Editing a nanobody against Cas2

The target is the CRISPR-associated endonuclease Cas2 from Betaproteobacteria: MTTTRPRLTRWHIAYDIADPRRLRRVERALAAVGERVHNSLFVCELSAAELSALQTRLDERIDAGADVLRYTPLCRRDEARLRHLGRSASPDRADAWIV

The starting nanobody, numbered sequentially along its chain, is: QVQLVESGGGLVQAGGSLKVSCAASGRTSSIKNVAWFRQAPGKEREFVSGIFGKAMEVYADSVKGRFTISRDNTKNTVSLQMDSLKPEDTAVYYCAASENSNGINLPPSFFDYWGQGTQVTVSS

The two are predicted to dock like this:
Amino acid sequence: MTTTRPRLTRWHIAYDIADPRRLRRVERALAAVGERVHNSLFVCELSAAELSALQTRLDERIDAGADVLRYTPLCRRDEARLRHLGRSASPDRADAWIV
Amino acid sequence: QVQLVESGGGLVQAGGSLKVSCAASGRTSSIKNVAWFRQAPGKEREFVSGIFGKAMEVYADSVKGRFTISRDNTKNTVSLQMDSLKPEDTAVYYCAASENSNGINLPPSFFDYWGQGTQVTVSS
Repeated sequence: MTTTRPRLTRWHIAYDIADPRRLRRVERALAAVGERVHNSLFVCELSAAELSALQTRLDERIDAGADVLRYTPLCRRDEARLRHLGRSASPDRADAWIV
Repeated sequence: QVQLVESGGGLVQAGGSLKVSCAASGRTSSIKNVAWFRQAPGKEREFVSGIFGKAMEVYADSVKGRFTISRDNTKNTVSLQMDSLKPEDTAVYYCAASENSNGINLPPSFFDYWGQGTQVTVSS
């Protein structure tokens, strides 16, 4: 039997927001669920439900004609191995291969 | 009732660039998401990039920074600009579309319409 804990995926979320007020709102929403790692880039570890909720919040805060959000799911090498419970000894690691 | 046609595939040398395009026809107003998949011989079809809803662009990690997806609503087209191509990018590239707006869904089973594919070959 698998664990009842939600499966998390690590996401890089980059943004290009044209308006300073919208930018602050987008950054605040991202900061609630992740960490800034560069100008205009957050890393967020999210379940499918948390990702869906974040997308809804961001959609409410952007102007689709001027703004863009770029999502990249990061390979969770240990997550693939950890899907079998006997491999839980390898926790999430830094994403050194993100380009 | 929606038809997708890919174009722009071809042979290119490693380090080169190529742009593939997906033209949609029919009842295109029902389309919420458009994505590119690719399939190399002997491998499963894999997600490359997509535009979901209004402004959400998604990129597989293997193509991030090298590929750029764009939409041209006046031509009902979605294009994938592929730069810094590698032999590993060799595949048939498929355009796929979905009417469902339930957020980002990457597996092929979430896509309702598929094009015939266009071959991209990157020689070393």

All structures here are predicted, and every binding outcome is computed from them rather than measured.

The first design changes N to D at position 102, a CDR3 site with no steady target contact. For this binder, the edit is predicted to help binding, and the design becomes the template. D102 makes no steady contact either, so the cause is unclear. Elsewhere, binder M56 gains target L51, while binder A55 loses a backbone hydrogen bond to target L69 and binder E57 leaves target V68.

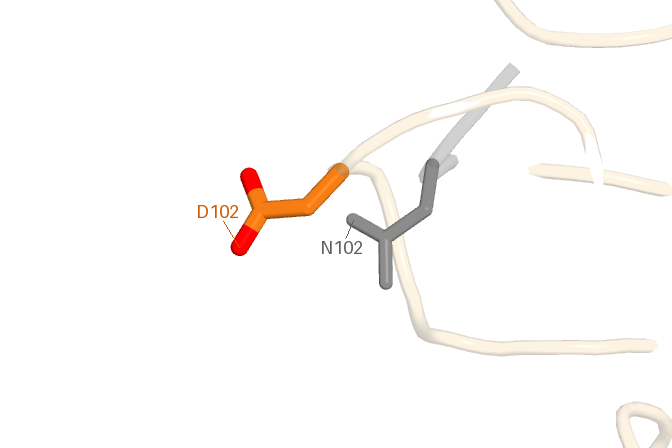
N to D at position 102, with no target residue near enough to draw; close-ups show old side chains gray, new ones orange and target residues blue. Dashes in these pictures mark polar contacts in a single prediction; only those that persist from model to model count as bonds in the text.

The next design changes G to T at position 53 in CDR2, where glycine grazes target Q55. Predicted affinity declines from that of the template. The binder adopts a different pose, with no steady contact from T53. The loop may need glycine's backbone freedom or small size.

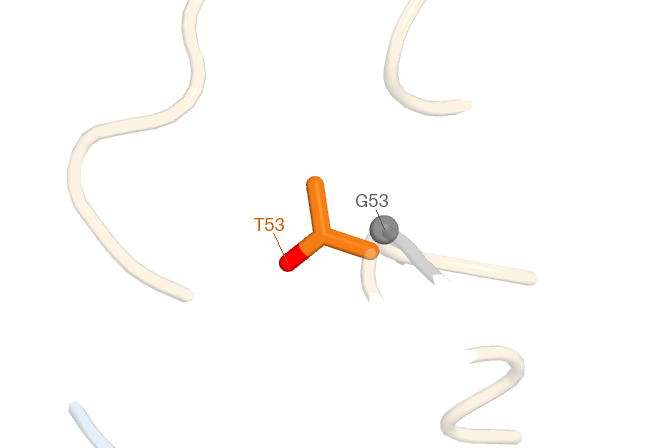
G to T at position 53, with no target residue near enough to draw.

Also in CDR2, A to S at position 55 replaces a residue lightly touching target D59, I62, A64 and L69. Under this edit, modelled affinity goes down. S55 hydrogen-bonds to target D59, but the pose shifts and binder E57 no longer rests against target R70. The new bond apparently fails to repay that disturbance.

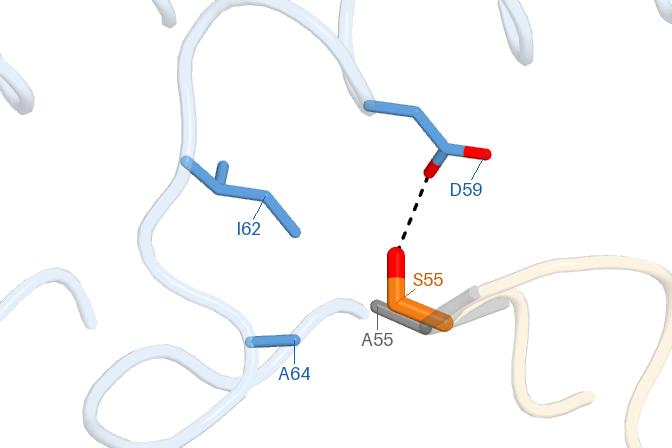
A to S at position 55, with target D59, I62 and A64.

Y to D at position 59 removes a CDR2 ring lying against target R70, from a residue whose backbone hydrogen-bonds to target Y71. In terms of predicted binding, this is a large step backward. No reliable pose emerges. Although aspartate could pair with arginine, the broad aromatic surface probably matters more here.

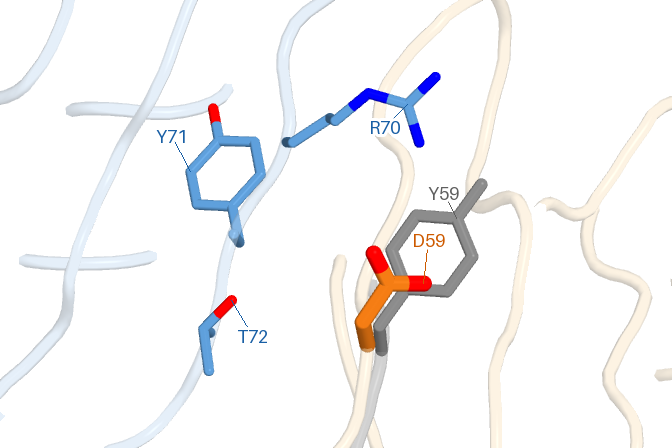
Y to D at position 59, with target R70, Y71 and T72.

One design combines K to R at position 54, I to V at position 104 and P to W at position 107. In CDR2, K54 contacts target D59 and A64 and hydrogen-bonds to the D59 backbone. In CDR3, I104 meets target L51 and Q55, while P107 has no steady partner. In this model, the combination appears to leave the binder far worse at binding. Its placement is uncertain, and no single edit can be blamed.

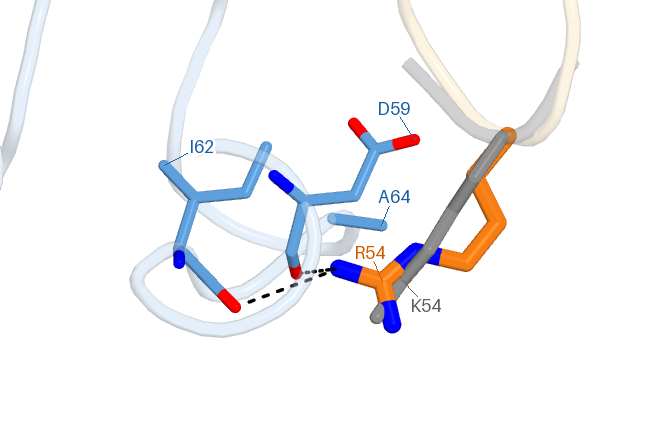
K to R at position 54, with target D59, I62 and A64.

Another joins K to L at position 54, V to P at position 58 and L to S at position 106. K54 has the contacts just described, V58 in CDR2 sits against target W11 and Y71, and L106 in CDR3 brushes target W11, P73 and W97. I'd call this set a heavy loser for predicted binding. The pose is unresolved. Proline could distort the binder's paired backbone around position 58, but its effect is not isolated.

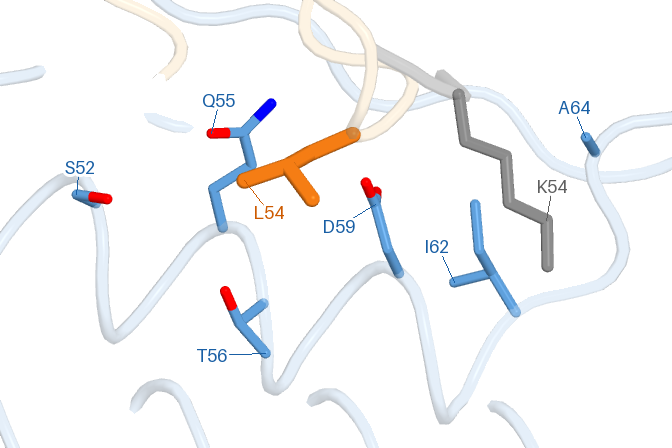
K to L at position 54, with target residues including Q55, D59 and A64.

L to S at position 106 then comes alone, replacing the leucine beside target W11, P73 and W97. For this binder, the edit is expected to hinder binding severely. Again no dependable pose forms, so this edit could suffice to explain the preceding loss. Despite its light contacts, leucine may cover that nonpolar patch or support CDR3's shape.

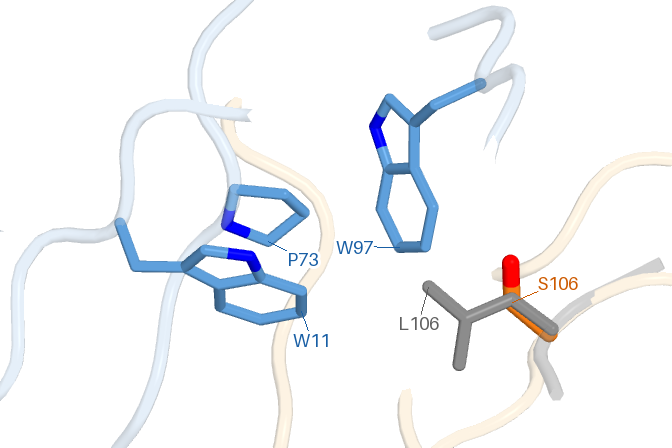
L to S at position 106, with target W11, P73 and W97.

The following design has M to Q at position 56, Y to K at position 59 and P to G at position 107. M56 in CDR2 nestles against target L51, Q55 and Y71, Y59 engages target R70 and Y71, and P107 has no steady contact. Computed affinity falls far below the template's. In a different pose, Q56 meets target P73, while K59 and G107 skim target A48 and Q55, respectively. Losing the methionine and tyrosine surfaces is a plausible cause, though the edits cannot be separated.

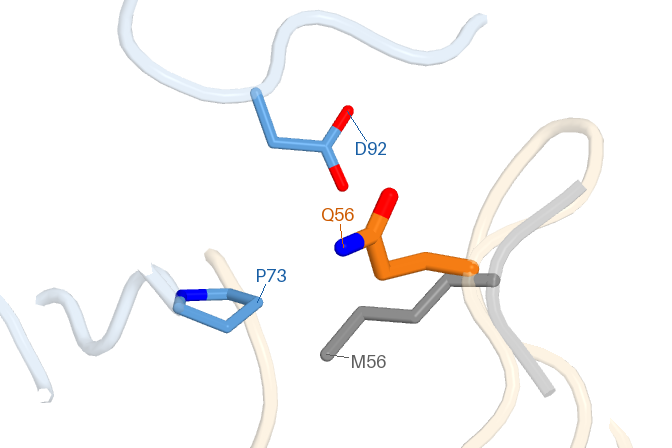
M to Q at position 56, with target P73 and D92.

E to D at position 57 shortens a CDR2 residue that lies along target R70, forms a salt bridge with it, and pairs backbone to backbone with target L69 and Y71. Under this edit, predicted affinity holds steady, and the template is unchanged. D57 loses the R70 contacts but keeps both backbone bonds, which may be enough in this setting.

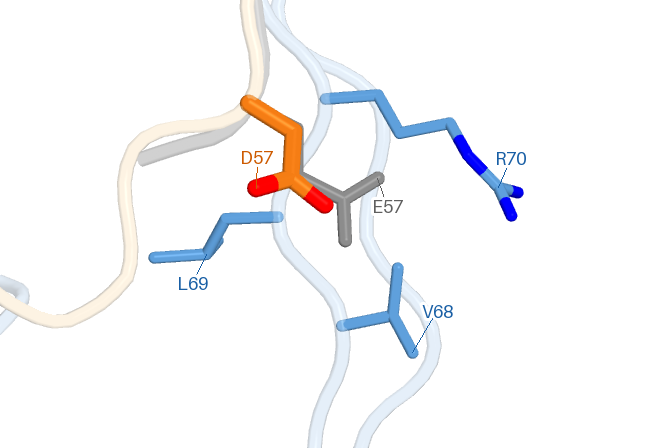
E to D at position 57, with target V68, L69 and R70.

I to V at position 104, now alone, trims the side chain touching target L51 and Q55. In terms of modelled binding, it is an improvement, and this design becomes the template. V104 keeps L51 and gives up Q55. The smaller nonpolar group may sit more comfortably against this target helix.

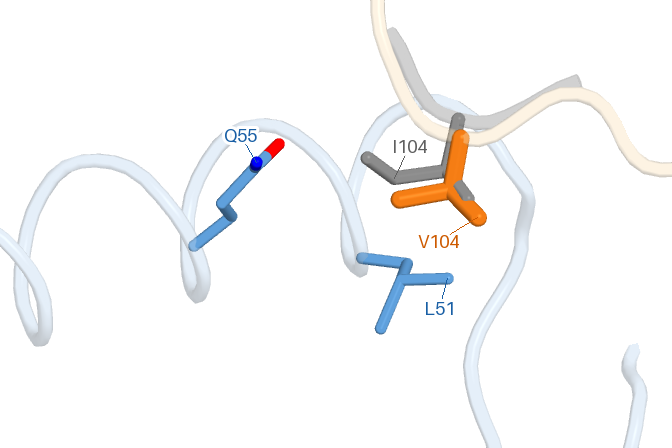
I to V at position 104, with target L51 and Q55.

The next design brings K to P at position 54, N to D at position 105 and P to E at position 107. K54 engages target D59 and A64, while the two CDR3 residues have no steady contacts. In this model, the set appears to leave the binder better at binding, and all three edits pass into the template. P54 rests on target D59, while D105 and E107 remain unpartnered. The pose shifts, and binder D61 is no longer close to the like-charged target D78. Reduced repulsion or a stiffer CDR2 could contribute, but no edit earns individual credit.

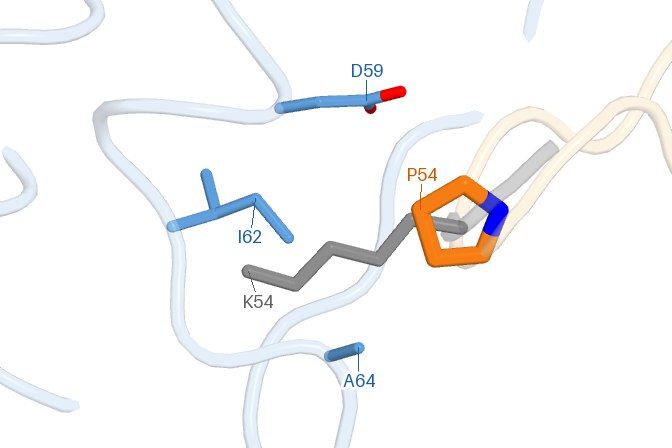
K to P at position 54, with target D59, I62 and A64.

A to I at position 55 enlarges a residue that now sits against target I62. I'd call this edit a major loser for predicted binding. I55 touches target L58, D59 and I62, but the pose moves. As serine also fares worse, this site probably suits a small nonpolar side chain.

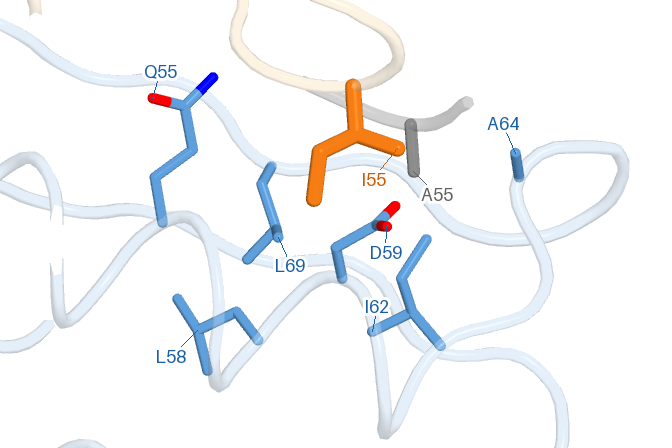
A to I at position 55, with target residues including L58, D59 and I62.

E to D at position 57 returns in the current template, where E57 still engages target R70 and the backbones of target L69 and Y71. For this binder, the edit is predicted to hinder binding greatly. D57 keeps only the Y71 bond, although binder Y59 gains a backbone hydrogen bond to target T72. Losing the L69 bond along with the salt bridge may explain why a once neutral edit is now costly.

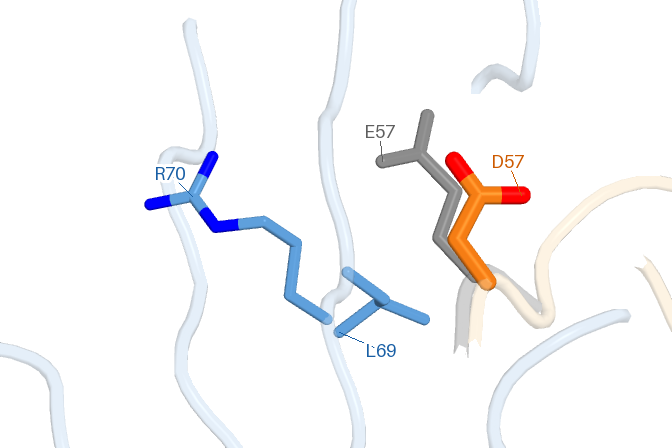
E to D at position 57, with target L69 and R70.

L to I at position 106 reshapes a side chain lightly touching target W11 and P73. Computed affinity declines from the template's. I106 grazes only P73, and the pose shifts, with binder Y59 again gaining a backbone bond to target T72. Taken with the serine result, this suggests that leucine's shape matters as well as its hydrophobicity.

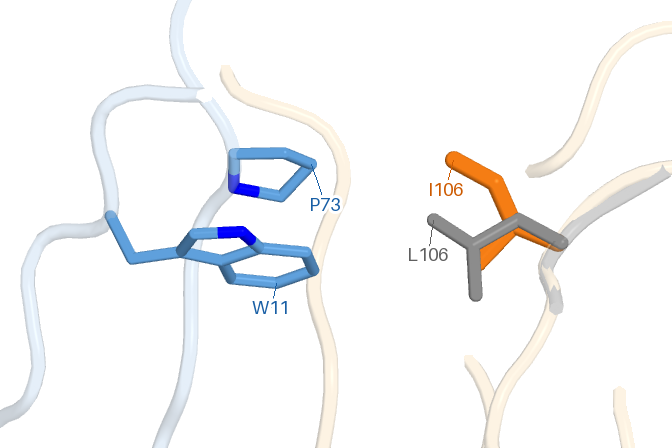
L to I at position 106, with target W11 and P73.

Another design combines A to S at position 55, E to Y at position 57 and V to I at position 104. A55 touches target I62, E57 has its salt bridge and backbone pairing, and V104 contacts target L51 with a backbone hydrogen bond to target S52. Under these edits, expected affinity goes down. In a shifted pose, S55 adds a hydrogen bond to target D59, Y57 retains only the backbone pairing, and I104 regains target Q55 but loses the S52 bond. Any of the three could contribute.

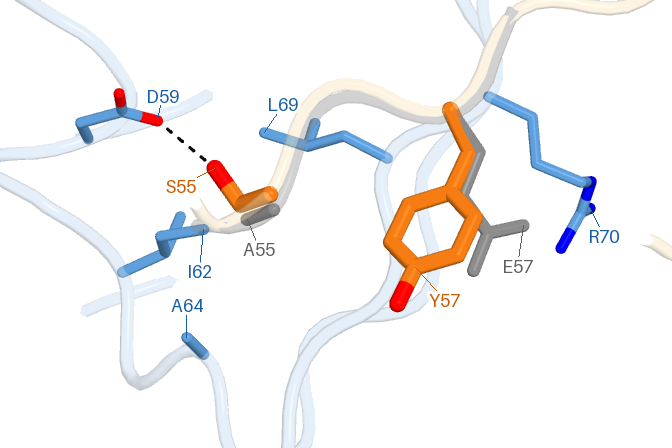
E to Y at position 57 and A to S at position 55, with target D59, I62, A64, L69 and R70.

G to R at position 53, P to K at position 54 and E to Y at position 57 come together next. The old residues respectively graze target Q55, rest on target D59, and engage target L69, R70 and Y71. In terms of predicted binding, this is a step backward. R53 touches target Q55, hydrogen-bonds to target T56 and forms a salt bridge with target D59. K54 meets target A64, and Y57 lies against target V68 and R70 with its backbone bonds intact. However, the pose shifts, binder F52 loses its backbone bond to target Q55, and binder A55 leaves target I62. These losses, with that of the R70 salt bridge, may outweigh the additions.

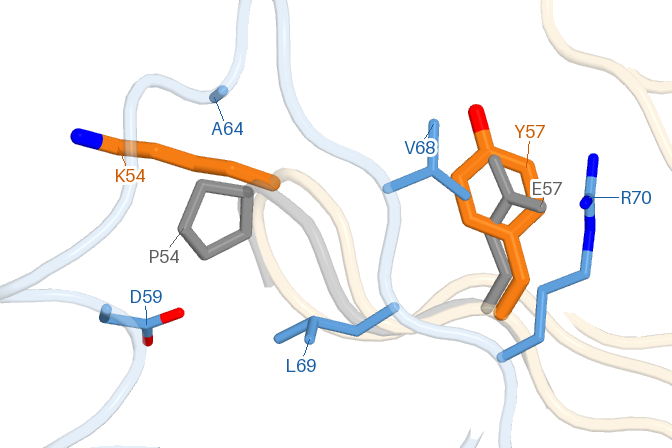
E to Y at position 57 and P to K at position 54, with target D59, A64, V68, L69 and R70.

F to S at position 52 replaces a CDR2 residue whose backbone hydrogen-bonds to target Q55. In this model, the edit appears to leave the binder much worse at binding. S52 also bonds to Q55, but the pose shifts and binder V104 loses target L51. The ring may help hold the binder's loops in place.

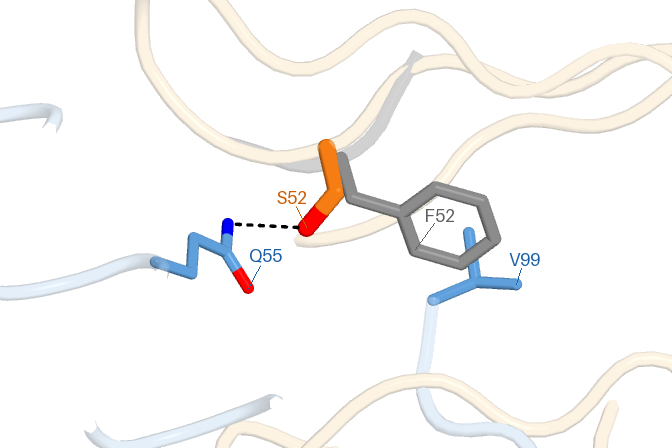
F to S at position 52, with target Q55 and V99.

The best design carries P54, D102, V104, D105 and E107. It is predicted to bind far better than the starting nanobody, with a confidently modelled interface. Its sequence is: QVQLVESGGGLVQAGGSLKVSCAASGRTSSIKNVAWFRQAPGKEREFVSGIFGPAMEVYADSVKGRFTISRDNTKNTVSLQMDSLKPEDTAVYYCAASENSDGVDLEPSFFDYWGQGTQVTVSS

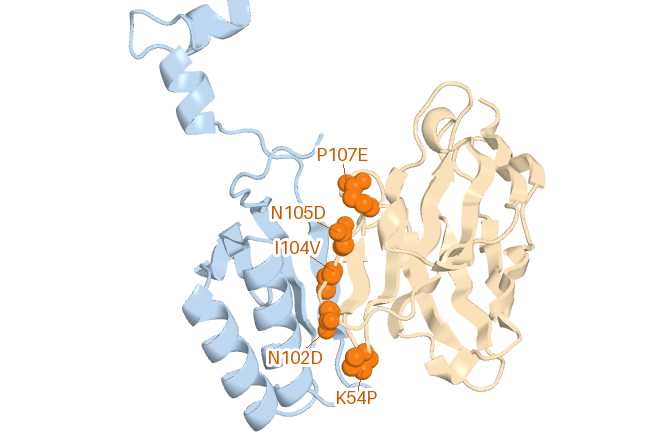
The final complex, with the target pale blue, the binder pale orange and side chains that differ from the start as orange spheres.

The predictions favor a binder whose CDR2 pairs, at positions 57 and 59, with the backbone of the target strand at L69 and Y71. Target R70 is best served by the reach of binder E57 and the ring of binder Y59. Nonpolar M56 and V58 on the binder together cover target L51, Y71 and W11, while framework D61 and K64 contact target T72, with K64 also hydrogen-bonding to target H12. Neither of these pairs is tested one residue at a time.

Around this core, the favored binder keeps aromatic F52, flexible G53 and small A55, with valine at 104 against target L51 and leucine at 106 near target W11 and P73. Aspartate at 102 is favored without a steady contact, while P54, D105 and E107 are supported only as a group. The predictions argue against shortening E57, removing the rings at 52 or 59, replacing L106, or enlarging residues 53 and 55, even where the enlargement adds contacts.